# Mutating a minibinder against a Microvirga cold-shock protein

The target is a cold-shock protein from Microvirga.

Target sequence: MPHAFQVGQLVRATGKFSDRTGQDGVYEVVRLLPPDTDGVPKYRIRSQALGQERVVNQPEIAKGPQG

Starting minibinder: HEEVSESAVDEMLNAFQNTIRKKGLPVVELSRKDAREIHRQVAKFAREQQEKGEEDWDKQYDATVNFMLKLLKKLIASQ

All structures here are modeled, and every effect on binding is a prediction drawn from them, not a measurement.

## p.Met68Phe

Problem: What does an aromatic ring in place of Met68, in the binder's third helix, do?

Solution: Computed binding stays about the same. Neither the starting design nor the variant settles reliably on the target, so there are no contacts to compare. Met68 stays.

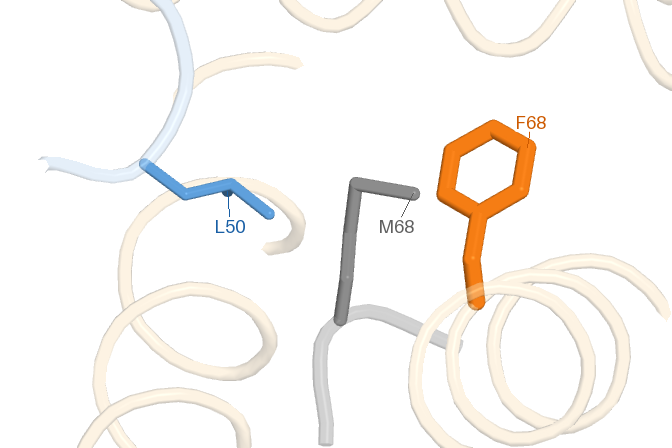
The p.Met68Phe site near target Leu50, with the old side chain gray, the new one orange and target residues blue. In every panel, a dashed line is a polar contact in that particular model; the text goes by what most predictions agree on, which may be fewer bonds.

## p.Gln50Asn

Problem: Does shortening the binder's Gln50, in helix 2, matter?

Solution: By the model, the variant is about as likely to bind as the start. The amide sits closer to the backbone, but the binder's placement remains uncertain, and the mutation is dropped.

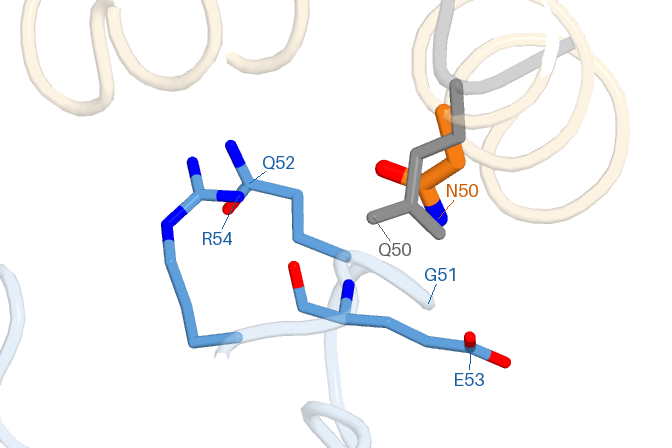
The p.Gln50Asn site with target Gly51, Gln52, Glu53 and Arg54.

## p.Ala46Ser

Problem: What follows from adding a hydroxyl at position 46 of the binder's second helix?

Solution: The mutation is computed to be neutral. Serine can form hydrogen bonds, but no dependable binding arrangement emerges. The starting design remains the best design so far.

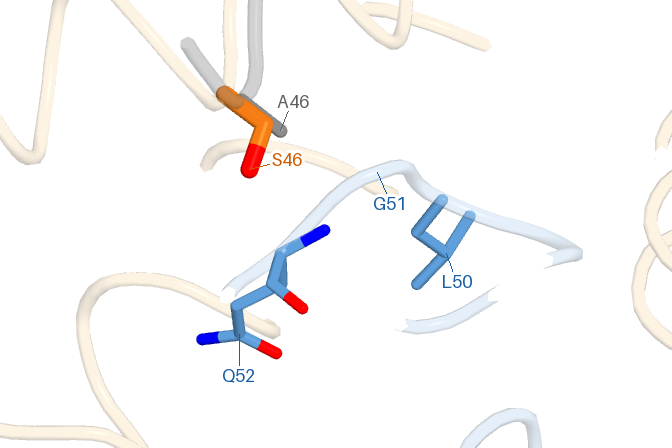
The p.Ala46Ser site with target Leu50, Gly51 and Gln52.

## p.Ala8His

Problem: How does histidine compare with alanine at position 8, in the binder's first helix?

Solution: Computed binding goes up. The binder now takes a defined position, with His8 resting against target Gln48 and hydrogen-bonding to its backbone. The polar ring probably provides an anchor on this target loop that a methyl group cannot. This becomes the best design so far.

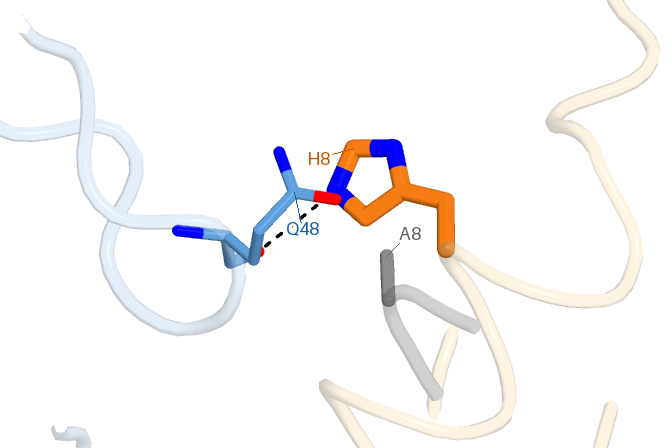
The p.Ala8His site with target Gln48.

## p.His8Asp/p.Asp62Glu

Problem: What if the binder's His8 becomes acidic while Asp62, in helix 3, grows longer?

Solution: Computed binding goes down sharply, and the defined placement is lost. His8 bonds to the backbone of target Gln48, a role the shorter aspartate may not fill. Asp62 forms a salt bridge with target Arg20, and glutamate keeps the charge but changes its reach. Either could be responsible, and neither is kept.

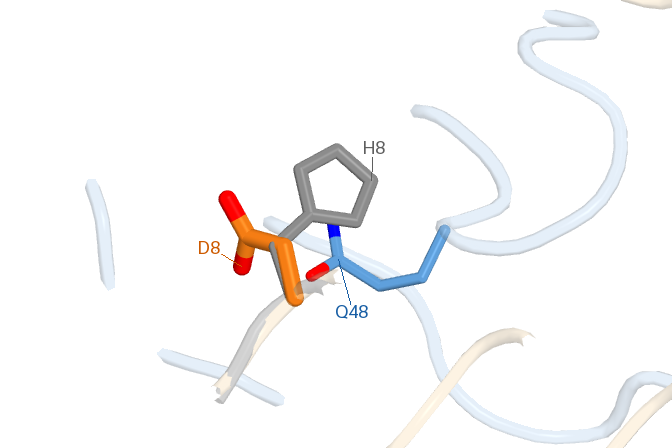
The p.His8Asp mutation, laid onto the earlier design's pose, with target Gln48.

## p.His39Val/p.Gln60Tyr

Problem: How does the binder fare with valine in helix 2 and tyrosine in helix 3?

Solution: It is much less likely to bind, by the model, and no longer docks reliably. Binder His39 hydrogen-bonds to the backbone of target Gln48 and Ala49, which a valine side chain cannot do. Binder Gln60 only grazes target Gln52. Losing the histidine is a plausible cause, though untested alone. Both mutations are discarded.

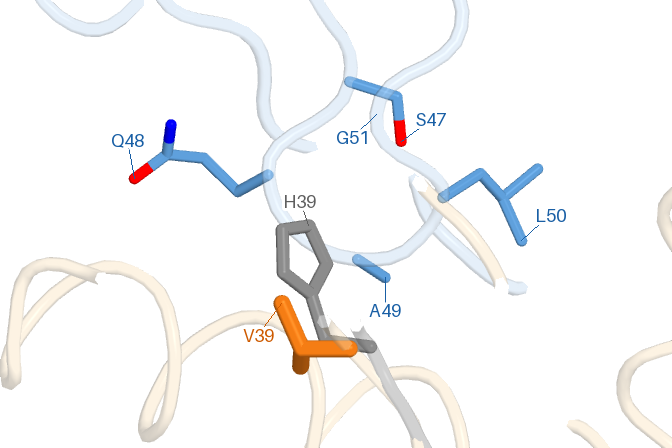
The p.His39Val mutation, laid onto the earlier design's pose, with target Ser47 through Gly51.

## p.His8Phe/p.Asp58Glu

Problem: What comes of a nonpolar ring at binder position 8 and a longer acid at 58, in helix 3?

Solution: The pair is computed to be strongly unfavorable, leaving no trustworthy complex. Phenylalanine lacks the ring nitrogens that let His8 bond to target Gln48. Binder Asp58 lies against target Arg20, with a salt bridge and a backbone hydrogen bond that extra length might disturb. The earlier residues stay.

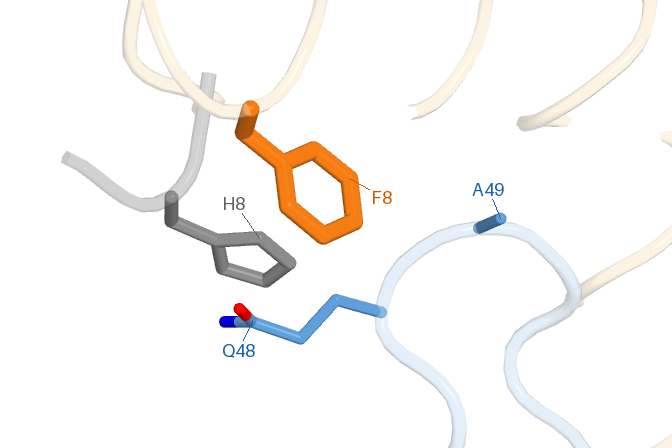
The p.His8Phe site with target Gln48 and Ala49.

## p.Phe16Leu

Problem: Can leucine stand in for Phe16 in the binder's first helix?

Solution: Computed binding goes down steeply, and the binder's position becomes uncertain. Phe16 only brushes target Ala49, so the contacts do not explain a loss this large. The mutation is not carried forward.

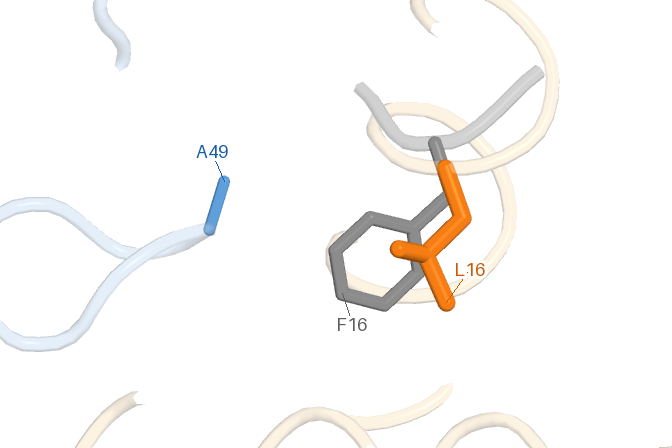
The p.Phe16Leu site with target Ala49.

## p.Asp62Glu/p.Thr64Asn

Problem: What is the effect of these polar substitutions in the binder's third helix?

Solution: The model makes this variant far less likely to bind and cannot place it reliably. Binder Thr64 sits against target Leu50, and asparagine lacks the methyl group that suits such a nonpolar neighbor. Glu62 may also alter the salt bridge to target Arg20. Their effects cannot be separated, and both are dropped.

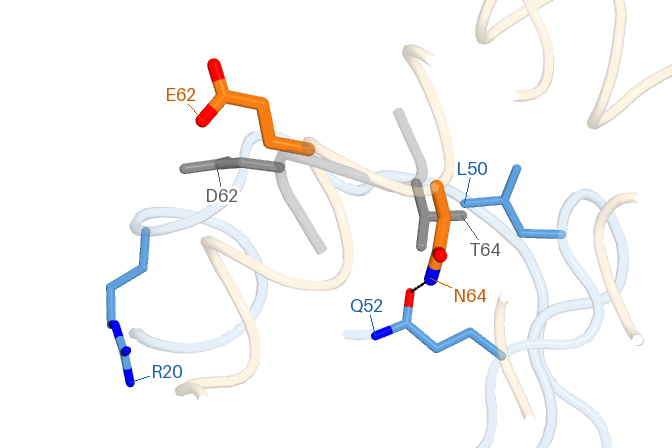
The p.Asp62Glu/p.Thr64Asn sites with target Arg20, Leu50 and Gln52.

## p.Lys23Gln/p.Tyr61Gly

Problem: What happens when the binder loses a charge in helix 1 and an aromatic side chain in helix 3?

Solution: Computed binding goes up, and the binder shifts on the target. Binder Lys23 only skims target Gln23, and its replacement makes no lasting contact. Binder Tyr61 bonds to the backbone of target Arg20 and lies against Thr21 and Leu50, whereas Gly61 just grazes target Gln52 and Arg54.

In the new position, binder Glu11 hydrogen-bonds to the backbone of target Val26, binder Lys22 forms a salt bridge with target Asp24, and binder Gln50 bonds to target Glu53. Binder Glu11 and His39 give up their contact and backbone bond, respectively, with target Gln48, and binder Ala43 loses its backbone bond to target Leu50. Removing the ring may allow this reseating, but neither mutation is tested alone. Both enter the best design so far.

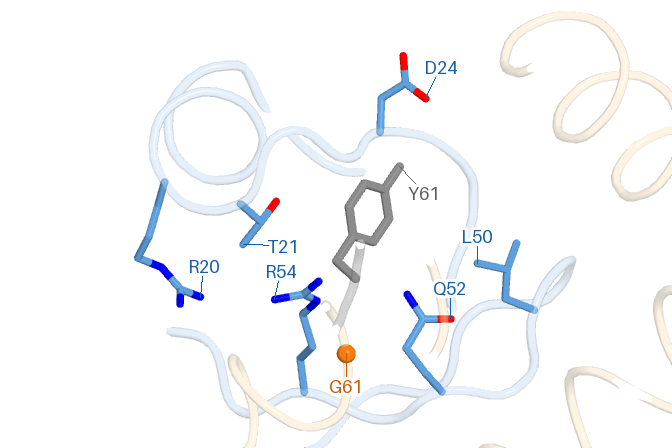
The p.Tyr61Gly site with target Arg20, Thr21, Asp24, Leu50, Gln52 and Arg54.

## p.Val65Ala

Problem: Does trimming Val65, in the binder's third helix, make a difference?

Solution: The mutation is computed to be highly unfavorable. Val65 rests against target Gln23, and with alanine the binder has no settled position. The branched side chain probably fills space that a methyl group leaves empty. Val65 is retained.

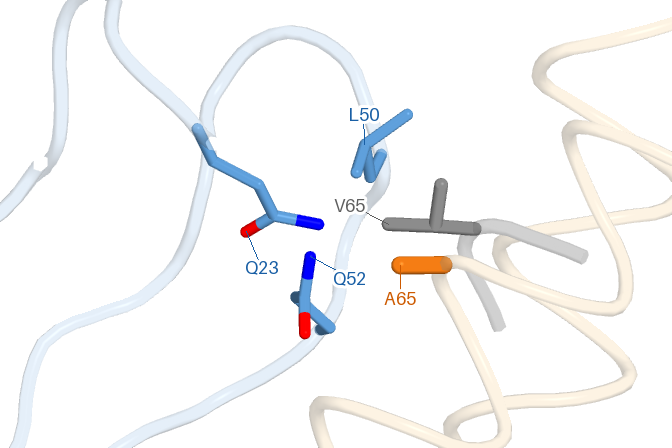
The p.Val65Ala site with target Gln23, Leu50 and Gln52.

## p.Phe16Gly/p.Trp57Tyr

Problem: What if the binder's Phe16 loses its side chain and Trp57, in helix 3, becomes tyrosine?

Solution: The variant is far more likely to bind, by the model. Like tryptophan, Tyr57 lies against target strand residues Arg44, Glu53, Arg54 and Val55, but it adds a hydrogen bond to Arg44. Binder Phe16 only brushes target Ala49 and Leu50, and Gly16 has no steady contact.

Elsewhere, binder His8 trades its bond to the backbone of target Gln48 for one to the side chain, binder Glu11 settles against target Gln48 and Ala49, and binder Gln50 loses its bond to target Glu53. Tyrosine's added bond is a plausible contributor, but glycine may matter too. Both are carried forward.

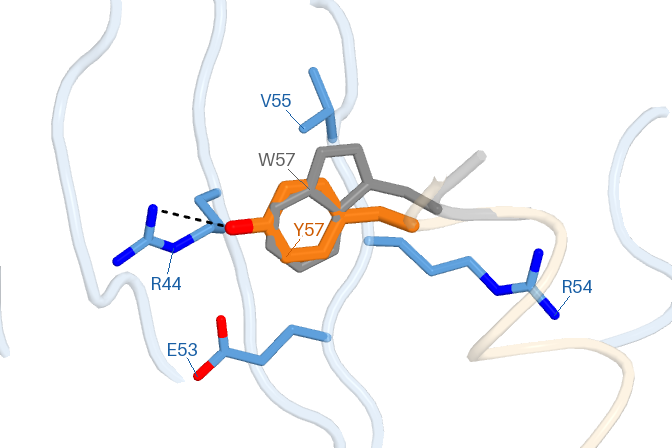
The p.Trp57Tyr site with target Arg44, Glu53, Arg54 and Val55.

## p.Val42Asn/p.Gln50Arg

Problem: How do an amide and a positive charge fare in the binder's second helix?

Solution: Computed binding goes down heavily, with no reliable docking. Binder Val42 meets target Leu50, a nonpolar partner less suited to asparagine. Binder Gln50 bonds to the backbone of target Gly51 and touches Glu53, where arginine may be too long despite its complementary charge. Neither mutation is kept.

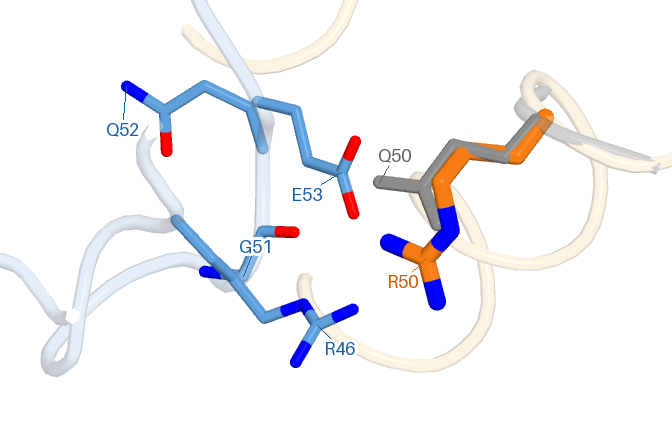
The p.Gln50Arg mutation, laid onto the earlier design's pose, with target Arg46, Gly51, Gln52 and Glu53.

## p.Glu11Ala/p.Ala15Leu

Problem: What results from making the binder's first helix more hydrophobic?

Solution: The pair is computed to be very unfavorable, although the binder still docks. Ala11 keeps contact with target Gln48 and Ala49 but loses Glu11's contact and backbone bond with Val26. Leu15 presses on target Ala49 and Leu50, which Ala15 only grazes.

Binder Met12 moves from target Leu50 to Ala49, binder Ala46 leaves target Gly51, and binder Gln50 swaps its bond to the Gly51 backbone for one to target Glu53. The added nonpolar contact apparently does not offset the losses, and both mutations are dropped.

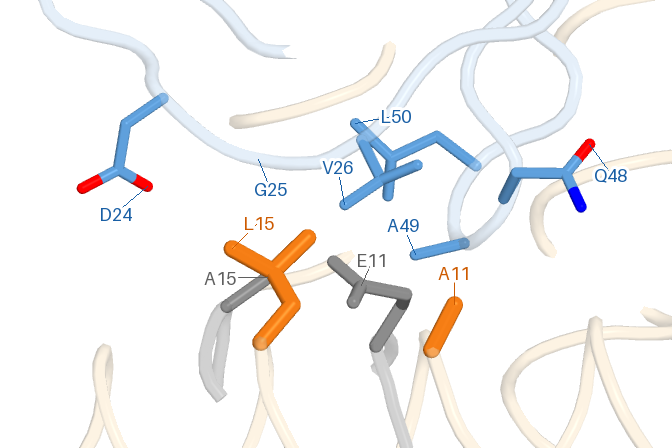
The p.Glu11Ala/p.Ala15Leu sites with target Asp24 through Val26 and Gln48 through Leu50.

## p.Ala46Lys/p.Met68Phe

Problem: What do larger side chains do at binder positions 46 and 68?

Solution: By the model, the variant is much less likely to bind, and its placement is uncertain. Binder Ala46 fits against target Gly51 and Gln52, perhaps leaving no room for lysine. Binder Met68 touches target Leu50. Phe68 was neutral earlier, but in a design with no defined interface to lose, so it cannot be cleared. Neither is adopted.

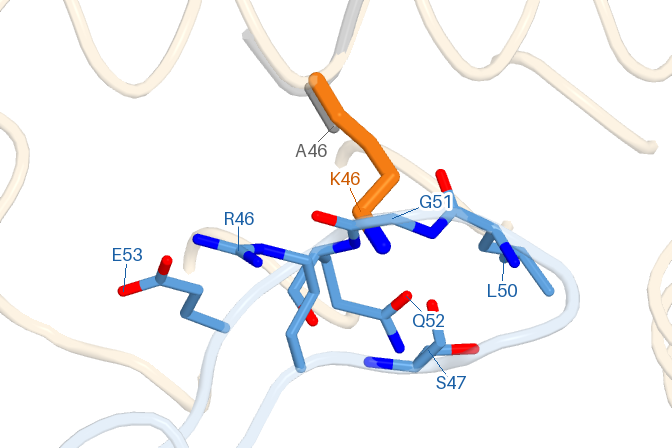
The p.Ala46Lys mutation, laid onto the earlier design's pose, with target Arg46, Ser47 and Leu50 through Glu53.

## p.Ala43Asn/p.Tyr57Glu

Problem: What if the binder takes an amide in helix 2 and an acid at position 57?

Solution: Computed binding goes down markedly, and no dependable complex remains. Glutamate could pair with the target's arginines, but it lacks the ring that Tyr57 lays against Arg44 and Glu53 through Val55. Binder Ala43 is only just in reach of target Leu50, though asparagine might crowd it. Both mutations are set aside.

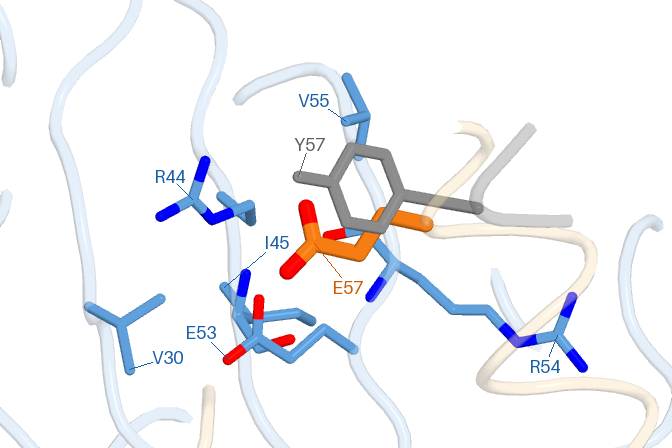
The p.Tyr57Glu mutation, laid onto the earlier design's pose, with target Val30, Arg44, Ile45 and Glu53 through Val55.

## p.Glu11Gln/p.Val42Ile

Problem: How do conservative substitutions in the binder's first and second helices compare?

Solution: They are computed to be unfavorable. Gln11 still touches target Val26, Gln48 and Ala49 but loses the bond to the Val26 backbone, perhaps because an amide is a weaker acceptor than a carboxylate. Ile42 meets target Leu50 as valine does, while binder Gln50 loses its bond to the backbone of target Gly51. The best design so far is unchanged.

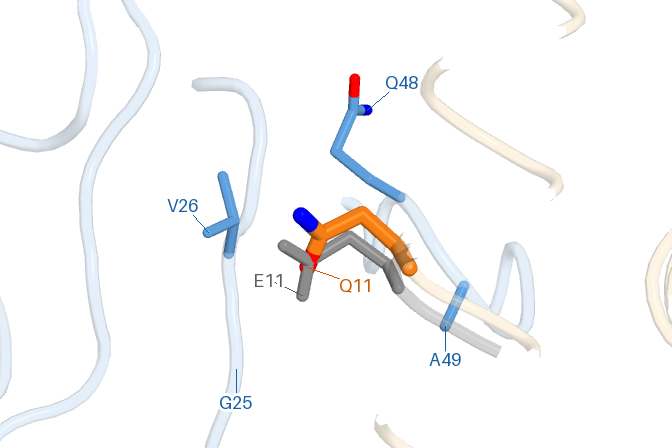
The p.Glu11Gln site with target Gly25, Val26, Gln48 and Ala49.

## p.Lys22Asp/p.Asp62Ile

Problem: What follows from reversing the charge at binder position 22, in helix 1, and removing it at 62?

Solution: The variant is far less likely to bind, by the model, and has no settled position. Binder Asp62 now forms a salt bridge with target Arg54, which isoleucine cannot. Binder Lys22 lightly touches target Gly22 and Asp24, so aspartate there may be repelled. Both mutations are discarded.

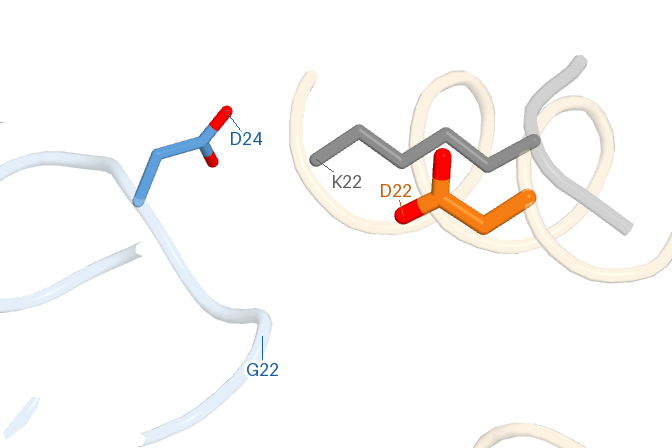
The p.Lys22Asp mutation, laid onto the earlier design's pose, with target Gly22 and Asp24.

## p.His8Asn/p.Glu11Thr

Problem: Can smaller polar residues replace His8 and Glu11 in the binder's first helix?

Solution: Computed binding goes down greatly, and the docking becomes unreliable. His8 bonds to target Gln48, while Glu11 bonds to the backbone of target Val26 and touches Gln48 and Ala49. The shorter side chains may not reach these partners, though the loss cannot be assigned to either. Neither is kept.

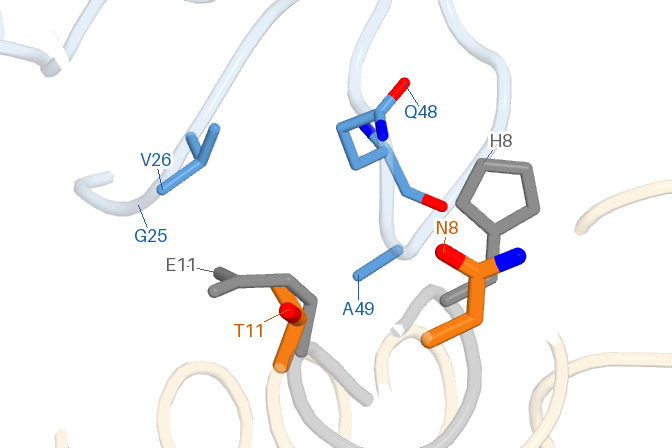
The p.His8Asn/p.Glu11Thr sites with target Gly25, Val26, Gln48 and Ala49.

## What the predictions favor

The best design overall carries p.Ala8His/p.Phe16Gly/p.Lys23Gln/p.Trp57Tyr/p.Tyr61Gly. By the model, it is far more likely to bind than the start, and its interface is confidently predicted.

Final minibinder: HEEVSESHVDEMLNAGQNTIRKQGLPVVELSRKDAREIHRQVAKFAREQQEKGEEDYDKQGDATVNFMLKLLKKLIASQ

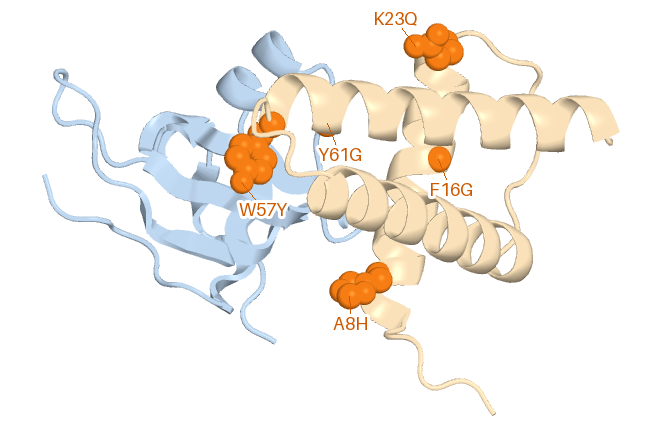
The final complex, with the target pale blue, the binder pale orange and side chains that differ from the start as orange spheres.

The predictions favor a nonpolar surround for target Leu50, supplied by binder Met12, Val42, Thr64, Val65 and Met68. Around it they favor well-placed hydrogen bonds: binder His8 to target Gln48, binder Asn18 to target Asp24, and binder Glu11, His39 and Gln50 to the backbones of target Val26, Ala49 and Gly51, respectively.

Along the target's strands, they favor a small residue at binder position 46 and an aromatic ring able to hydrogen-bond at 57. Aspartates at binder positions 58 and 62 pair with target Arg54, and Asp58 also pairs with Arg20.

The models argue against trimming binder Val65. More tentatively, since these mutations came in pairs, they disfavor polar replacements facing target Leu50, a long side chain at binder position 46, and losing the histidines at 8 and 39, the ring at 57 or the acids at 11 and 62.